Mutating an antibody Fv against restriction endonuclease subunit S

The target, restriction endonuclease subunit S from Cyanophyceae: MALPSNFDDLLNQIGIELNELNSILSQSIKIVRERINLFPENIILMQIYSTLNNYALFAQNTQRRTQEAIEYLANSENISEENIREFGEDLSEQLGRIIEAKIVVNTIRNRLEK

The starting Fv, with heavy (HC) and light (LC) chains each numbered sequentially: VH: QVQLVQSGAEVKKPGASVKVSCKASGYTFTKYLMHWVRQAPGQGLEWMGRIYPKTGYTKYAPRLQDRVTMTRDTSTSTVYMELSSLRSEDTAVYYCARSDLSNQSLDYWGQGTTVTVSS VL: DVVMTQSPLSLPVTLGQPASISCKSSQSLLFLDLVNFLNWFQQRPGQSPRRLIYEASELASGVPDRFSGSGSGTDFTLKISRVEAEDVGVYYCMQSFQLPFTFGQGTRLEIK

Here is the predicted structure of the unmutated complex.
């Protein structure tokens, strides 16, 4: 990979946080599906299920976009210092979005386990 | 068993900066958020911001965003809060406080660090 | 910013009698019909704040069960069923629903 070494830490953190987010999402979706089977008319469960699926889509899209950005930079021959700086800022923003998603989904998971 | 131990009192002049430390023990440092809250003499509490020690990700109160920086050192389980361009209004006791990721309720607090800004 | 309004600001109470503190938020703190992000803290003279209640009604570990929290949405109440001498201090509510997190003005509880 032809990226600057300071991006390796950001990419590693994004991978770790996405993996944790996906783990919490998988657990939470499983619980909600089981409860919908027991209480199929509960509108709140359906709202939670929809919210969790939206976060699952966000996680999938984030992983795909991050990989596409890495491949673009690795294959580009004329990357300016400005473009490298902009890429680092975008990675940091994506990491923040993943962390905020993890906070929300963790809140939902904790309430579901009660 | 959870302990948050802060650095000692500081006296500063207007325009200077202050950096307060908060050393955590008795729990997994990277699994919780750390917040900073201050209390001016005889007044209530003001939330300043938070850091996620696992990644260094921060969020700051908008009133302070231009002057506050929070950092951490995972090898020493320590968070830092730096406030620049100090004014007399920044005279306060500064607390670190922990929360989990979910409800962000401040479950354990440090002993507080008095910062006095005087000419 | 979410404005948190406490009442009363000063609360003299006779030992052994109940006490009640109100906290109102400028917007709902109820998340997905699951949880209210409303917290109560006690600050004894010269000490750091101590958490009493989280999620509006959950008693924190080590807090006596004479403390209770109730309410939902915008209106919340902290109750002490029988005030003891050690309960003297300032009580704060805090919302952790949206950034920046904000506190009420505080309620000073004193023994008559």
């Amino acid at each position: 990979m032809a990226l600057p070494s300071n991006f390796d830490d950001l990419l590693n953190q994004i991978g770790i946080e996405l993996n944790e987010l996906n783990s919490i999402l998988s657990q939470s979706i499983k619980i909600v599906r089981e409860r919908i089977n027991l209480f199929p008319e509960n509108i709140i469960l359906m709202q939670i299920y929809s919210t969790l699926n939206n976060y699952a889509l966000f996680a999938q899209n984030t992983q795909r976009r991050t990989q596409e950005a890495i491949e673009y930079l690795a294959n580009s021959e004329n990357i300016s210092e400005e473009n490298i700086r902009e890429f680092g800022e975008d990675l940091s923003e994506q990491l923040g979005r993943i962390i905020e998603a993890k906070i929300v989904v963790n809140t939902i998971r904790n309430r579901l386990e009660k | 068993q959870v302990q948050l131990v802060q650095s000692g009192a500081e006296v500063k002049k207007p325009g200077a900066s202050v950096k307060v430390s908060c050393k955590a023990s008795g729990y997994t440092f990277t699994k919780y958020l750390m917040h900073w809250v201050r209390q001016a003499p005889g007044q209530g509490l003001e939330w300043m911001g938070r850091i996620y020690p696992k990644t260094g990700y921060t969020k700051y109160a908008p009133r302070l965003q231009d002057r506050v920086t929070m950092t951490r050192d995972t090898s020493t389980s320590t968070v830092y809060m730096e406030l620049s361009s100090l004014r007399s209004e920044d005279t306060a006791v500064y607390y670190c406080a922990r929360s989990d990721l979910s409800n962000q309720s401040l479950d354990y607090w440090g002993q507080g660090t008095t910062v006095t800004v005087s000419s | 910013d979410v404005v948190m309004t406490q009442s009363p600001l000063s609360l003299p109470v006779t030992l052994g009698q109940p006490a009640s503190i109100s906290c109102k938020s400028s917007q709902s703190l109820l998340f997905l019909d699951l949880v209210n992000f409303l917290n109560w803290f006690q600050q004894r003279p010269g000490q750091s704040p101590r958490r009493l209640i989280y999620e509006a009604s959950e008693l924190a570990s080590g807090v006596p069960d004479r403390f209770s929290g109730s309410g939902s949405g915008t209106d919340f109440t902290l109750k002490i069923s029988r005030v003891e001498a050690e309960d003297v201090g300032v009580y704060y509510c805090m919302q952790s629903f949206q950034l920046p997190f904000t506190f009420g003005q505080g309620t000073r509880l004193e023994i008559k």

Every structure and outcome here is computed, and none rests on a binding measurement.

What happens when HC Y57L and N103W are combined with LC V35Y and F37N? HC Tyr57 lies against target Gly96, Ile99 and Glu100, hydrogen bonding to the last. HC Asn103 grazes target Thr107, LC Phe37 rests on it, and LC Val35 meets target Arg111. Predicted affinity falls sharply, and the starting design remains the incumbent, the best so far. The candidate cannot be placed reliably on the target, and no single mutation can be blamed.

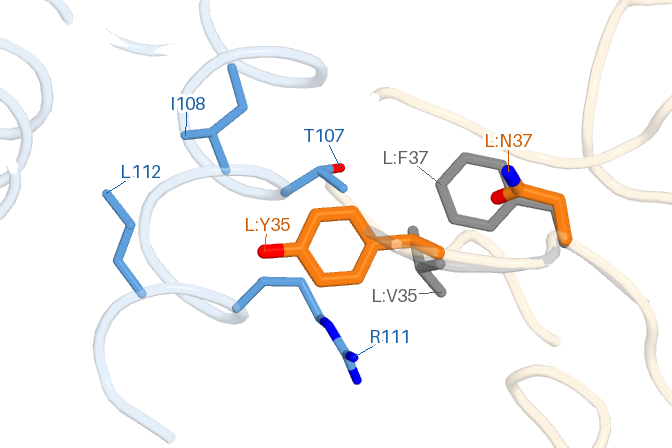
LC V35Y and F37N, overlaid on the earlier pose, with old side chains gray, new ones orange, and target Thr107, Ile108, Arg111 and Leu112 blue. Only one of the repeated predictions is pictured each time, with dashes for its possible hydrogen bonds; the text goes by what most predictions agree on, which may be fewer bonds.

How do LC F31L, V35N and E58D fare together? LC Phe31 covers target Thr107 and Ile108, LC Val35 meets target Arg111, and LC Glu58 just reaches target Lys114. This candidate is predicted to bind far more weakly than the incumbent. No dependable complex emerges, so lost nonpolar packing is only a possible explanation.

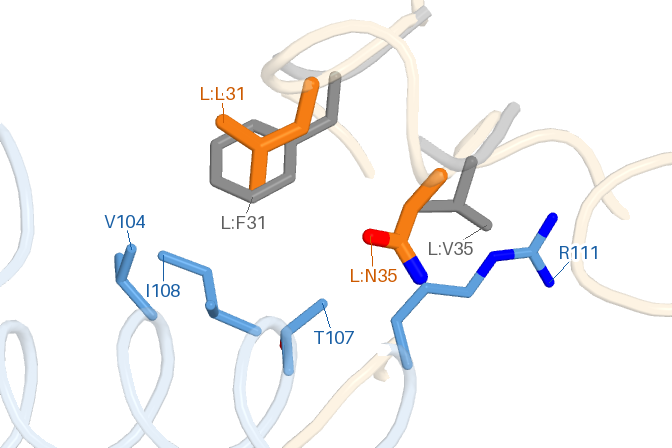
LC F31L and V35N beside target Val104, Thr107, Ile108 and Arg111.

What does LC L34E do alone? The leucine rests against target Ile48 and Arg111, with a backbone hydrogen bond to the arginine. Predicted binding is reduced. Glutamate keeps that bond but packs against target Ile44 instead, while HC Thr55 loses target Gln13. The site probably prefers a nonpolar side chain despite the nearby positive charge.

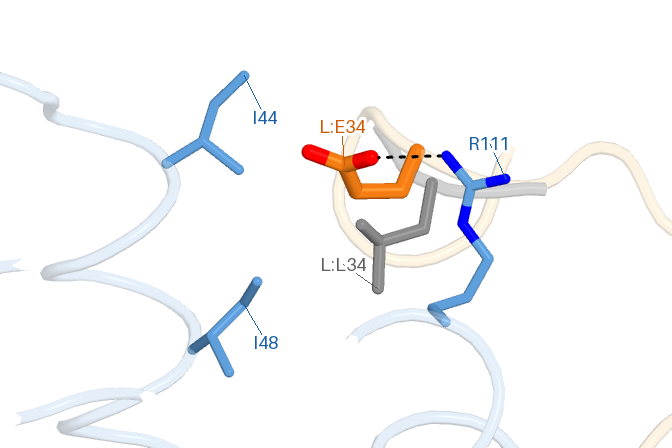
LC L34E with target Ile44, Ile48 and Arg111.

Does side-chain length matter in LC E55D? The glutamate forms salt bridges with target Arg111 and Lys114. The mutation is predicted to be tolerated, and the incumbent stays. The shorter aspartate reaches only the arginine, and HC Ser102 trades its hydrogen bond to target Asn110 for packing. The bridge to the lysine appears dispensable here.

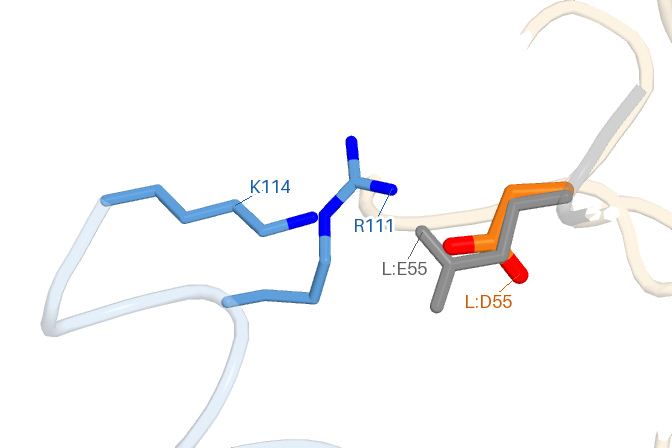
LC E55D with target Arg111 and Lys114.

What about HC Y57L by itself, replacing the ring that spans target Gly96, Ile99 and Glu100? It is predicted to be severely damaging. No reliable binding arrangement remains. Leucine is hydrophobic but has neither a flat ring nor a hydroxyl for target Glu100, suggesting that one or both matter. This mutation could be enough to explain the first candidate's result.

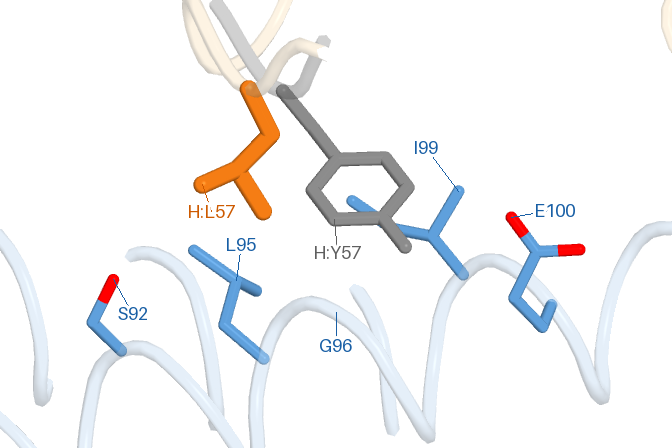
HC Y57L near target Gly96, Ile99 and Glu100.

Where do HC Y52R, Y57K and L101F lead? HC Tyr52 contacts target Ile99 and hydrogen bonds to target Lys102, HC Tyr57 covers the neighboring patch, and HC Leu101 sits on target Ile103. Predicted affinity falls far below the incumbent's. There is no trustworthy complex to inspect; removing both tyrosines is a plausible cause, though the mutations are not separated.

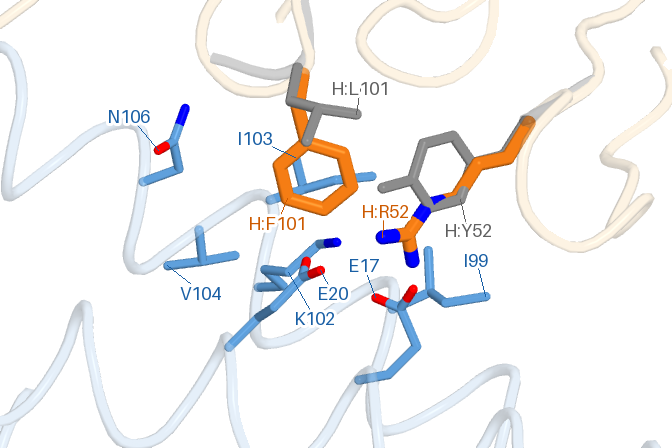
HC Y52R and L101F overlaid on the earlier pose, near target Ile99, Lys102 and Ile103.

What follows from HC Y52A with LC F31P and L32N? The tyrosine engages target Ile99 and Lys102, while LC Phe31 and Leu32 share target Ile108. The combination is predicted to weaken binding greatly. The Fv's position becomes uncertain, perhaps because both chains give up packing at once.

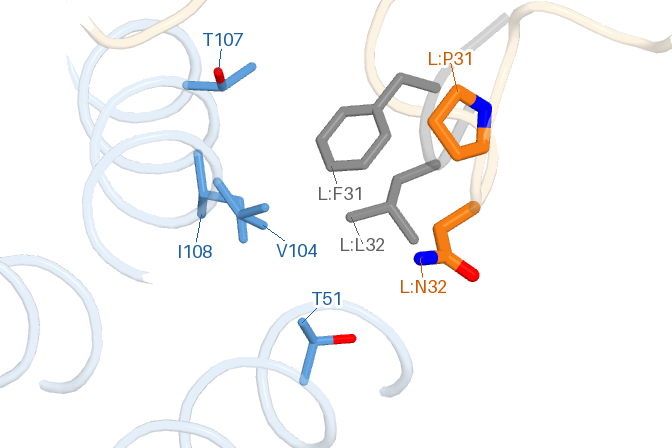
LC L32N and F31P with target Thr51, Val104, Thr107 and Ile108.

How does a candidate carrying HC K54R with LC D33G and E58D compare? HC Lys54 bridges to target Glu17 and Glu20, close to the like charge of target Lys102. LC Asp33 touches target Ile44, and LC Glu58 skims target Lys114. Predicted binding is improved, and this becomes the incumbent. HC Arg54 keeps the same charge partners but stops packing against target Glu17, LC Gly33 makes no lasting contact, and LC Asp58 gains a salt bridge to target Lys114. That bridge may help, but the gain belongs to the set.

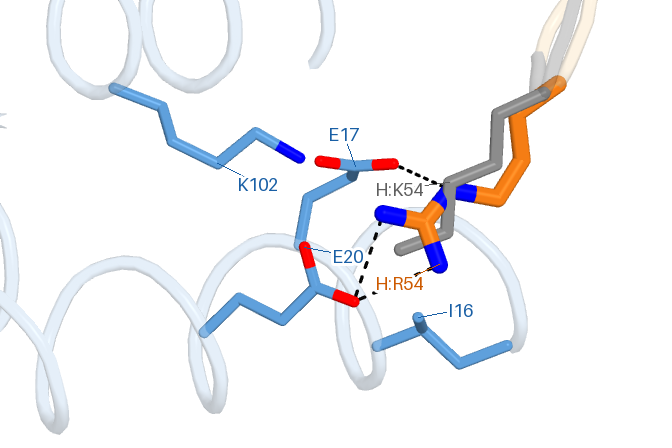
HC K54R among target Ile16, Glu17, Glu20 and Lys102.

What if HC Y57E and N103S and LC F37T are added? They replace the tyrosine bonded to target Glu100 and two residues bordering target Thr107. Predicted affinity falls steeply. HC Glu57 still lies against target Gly96 and Ile99, but puts a negative charge beside target Glu100. HC Ser103 and LC Thr37 hold no stable contact, and LC Phe31 loses target Ile108. Repulsion and lost packing probably both contribute.

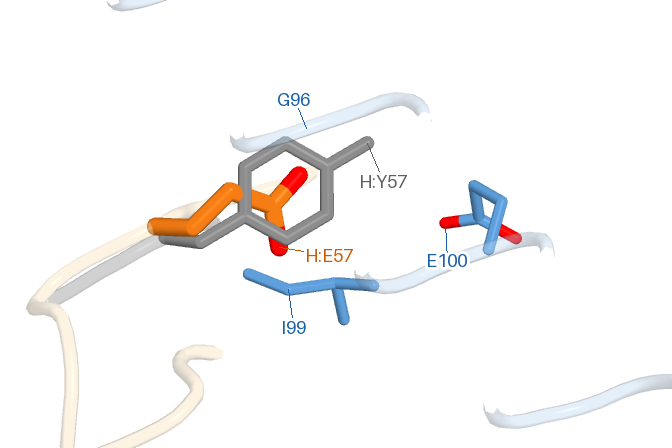
HC Y57E with target Gly96, Ile99 and Glu100.

What is the effect of HC Y52D and Y57L plus LC E55Y? Both original tyrosines contact target Ile99, and the glutamate pairs with target Arg111 and Lys114. Predicted binding is greatly reduced. No credible docking results, as with HC Y57L alone, so little can be learned about the other two mutations.

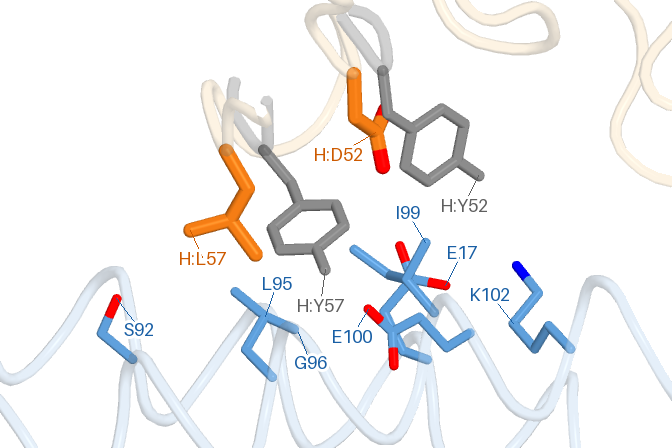
HC Y57L and Y52D near target Gly96, Ile99, Glu100 and Lys102.

Does HC N103V make a difference, given that the asparagine only brushes target Thr107? It is predicted to be advantageous and is carried forward. The valine lightly touches target Asn110. Its neighbor HC Ser102 now packs there, giving up its hydrogen bond to that residue and both its packing and backbone bond with target Thr107. The loop may settle differently, but these contacts do not clearly explain the gain.

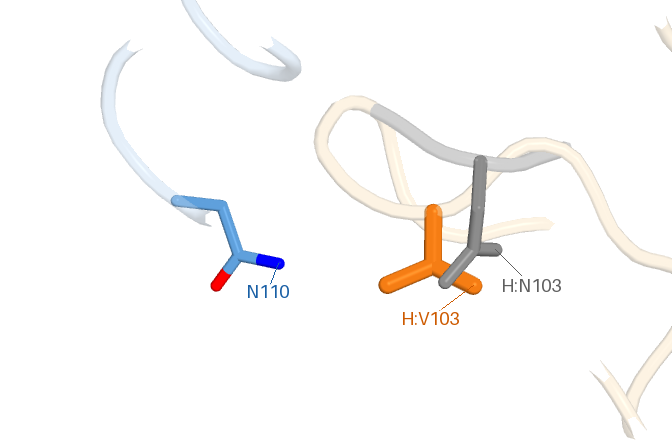
HC N103V beside target Asn110.

What comes of HC D100K and Q104P with LC F31L and F37L? In the incumbent, HC Asp100 has no persistent target contact, HC Gln104 hydrogen bonds to target Thr107, LC Phe37 rests on that threonine, and LC Phe31 covers target Val104 and Ile108. The candidate is predicted to bind more tightly and takes over as incumbent. HC Lys100 also lacks a lasting contact, and the other new residues merely graze the target. Proline might steady the loop, but the contacts offer no explanation, and no mutation is isolated.

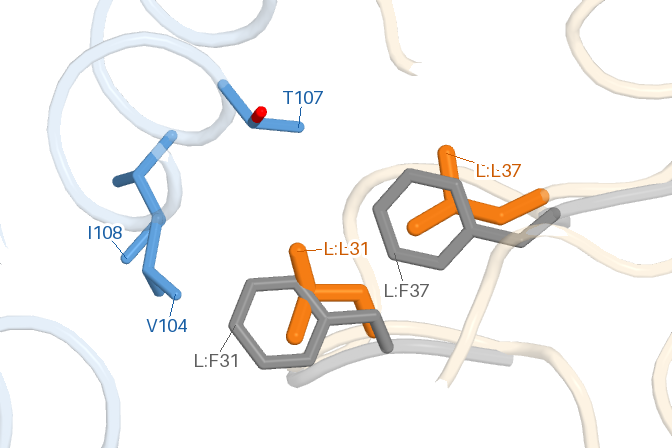
LC F31L and F37L with target Val104, Thr107 and Ile108.

How do HC L33F, Y52A and P104L change matters? HC Leu33 sits on target Ile103, HC Tyr52 engages target Ile99 and Lys102, and HC Pro104 skims target Thr107. Together they are predicted to be highly damaging. HC Phe33 reaches both isoleucines, HC Leu104 meets target Ile103, and LC Leu31 settles against target Thr107. However, HC Ala52 holds nothing, and packing is lost between HC Tyr57 and target Glu100, HC Leu101 and target Ile103, and LC Leu32 and target Thr51. The new contacts apparently cannot offset the disruption.

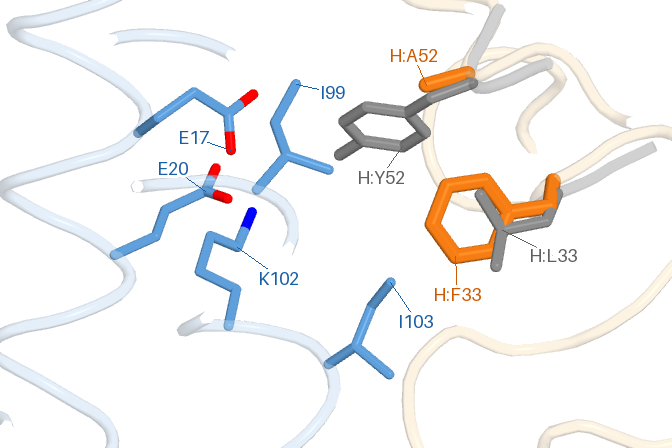
HC L33F and Y52A near target Ile99, Lys102 and Ile103.

What does swapping a hydroxyl for a methyl do in HC T55V? The threonine lies against target Gln13, Glu17 and Ile99. Predicted binding is essentially unchanged, so the incumbent stands. Valine exchanges target Glu17 for target Leu95 and keeps the other contacts, suggesting that the hydroxyl is not needed.

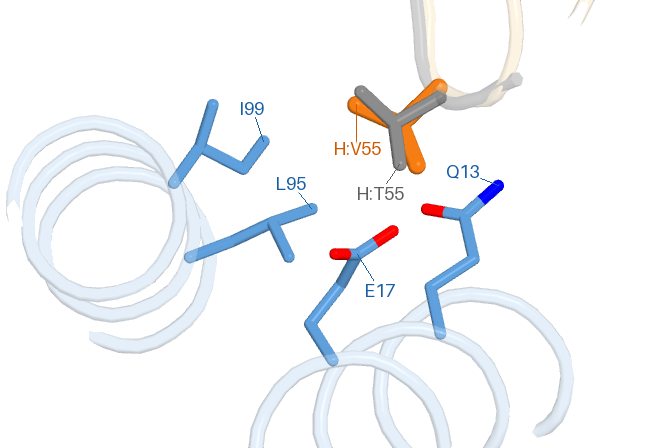
HC T55V among target Gln13, Glu17, Leu95 and Ile99.

How does LC L99F fare, where the leucine scarcely reaches target Glu100? Predicted affinity stays about level, and the mutation is not kept. The larger ring does rest against the glutamate, but nonpolar contact with a charged residue may be worth little.

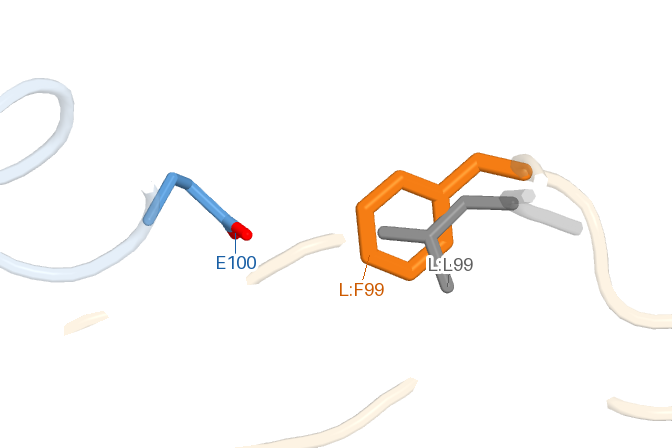
LC L99F beside target Glu100.

The best design overall carries HC K54R, D100K, N103V and Q104P with LC F31L, D33G, F37L and E58D. It is predicted to bind far more tightly than the start, with a confidently modelled interface.

Its sequence: VH: QVQLVQSGAEVKKPGASVKVSCKASGYTFTKYLMHWVRQAPGQGLEWMGRIYPRTGYTKYAPRLQDRVTMTRDTSTSTVYMELSSLRSEDTAVYYCARSKLSVPSLDYWGQGTTVTVSS VL: DVVMTQSPLSLPVTLGQPASISCKSSQSLLLLGLVNLLNWFQQRPGQSPRRLIYEASDLASGVPDRFSGSGSGTDFTLKISRVEAEDVGVYYCMQSFQLPFTFGQGTRLEIK

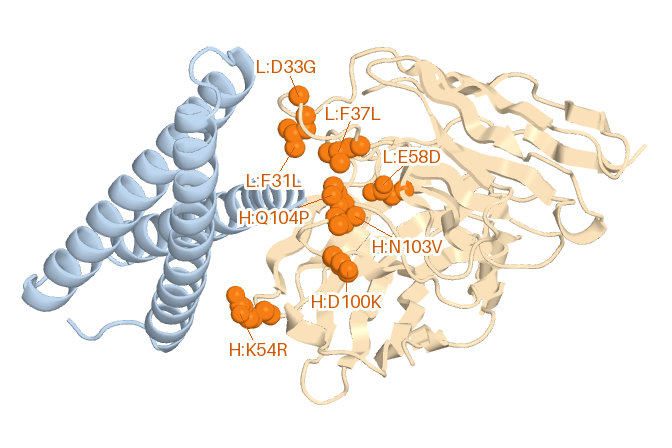
The final complex, with the target pale blue, the Fv pale orange, and side chains that differ from the start as orange spheres.

Against this helical surface, the predictions favor tyrosine at HC 57, covering target Gly96 and Ile99 and hydrogen bonding to target Glu100, which also pairs with HC Arg50. HC Tyr52 looks worth keeping, although it is never mutated alone. Leucine suits LC 34, near target Ile48, Ile108 and Arg111, and the best design retains HC Leu33 and Leu101 over target Ile103. It also matches charges at both ends: HC Arg54 faces target Glu17 and Glu20, while acids at LC 55 and 58 face target Arg111 and Lys114.

Valine is favored over asparagine at HC 103, and there is some latitude at HC 55, LC 55 and LC 99. The predictions argue against replacing either of those HC tyrosines, placing an acid at LC 34, or assuming that an added contact means tighter binding.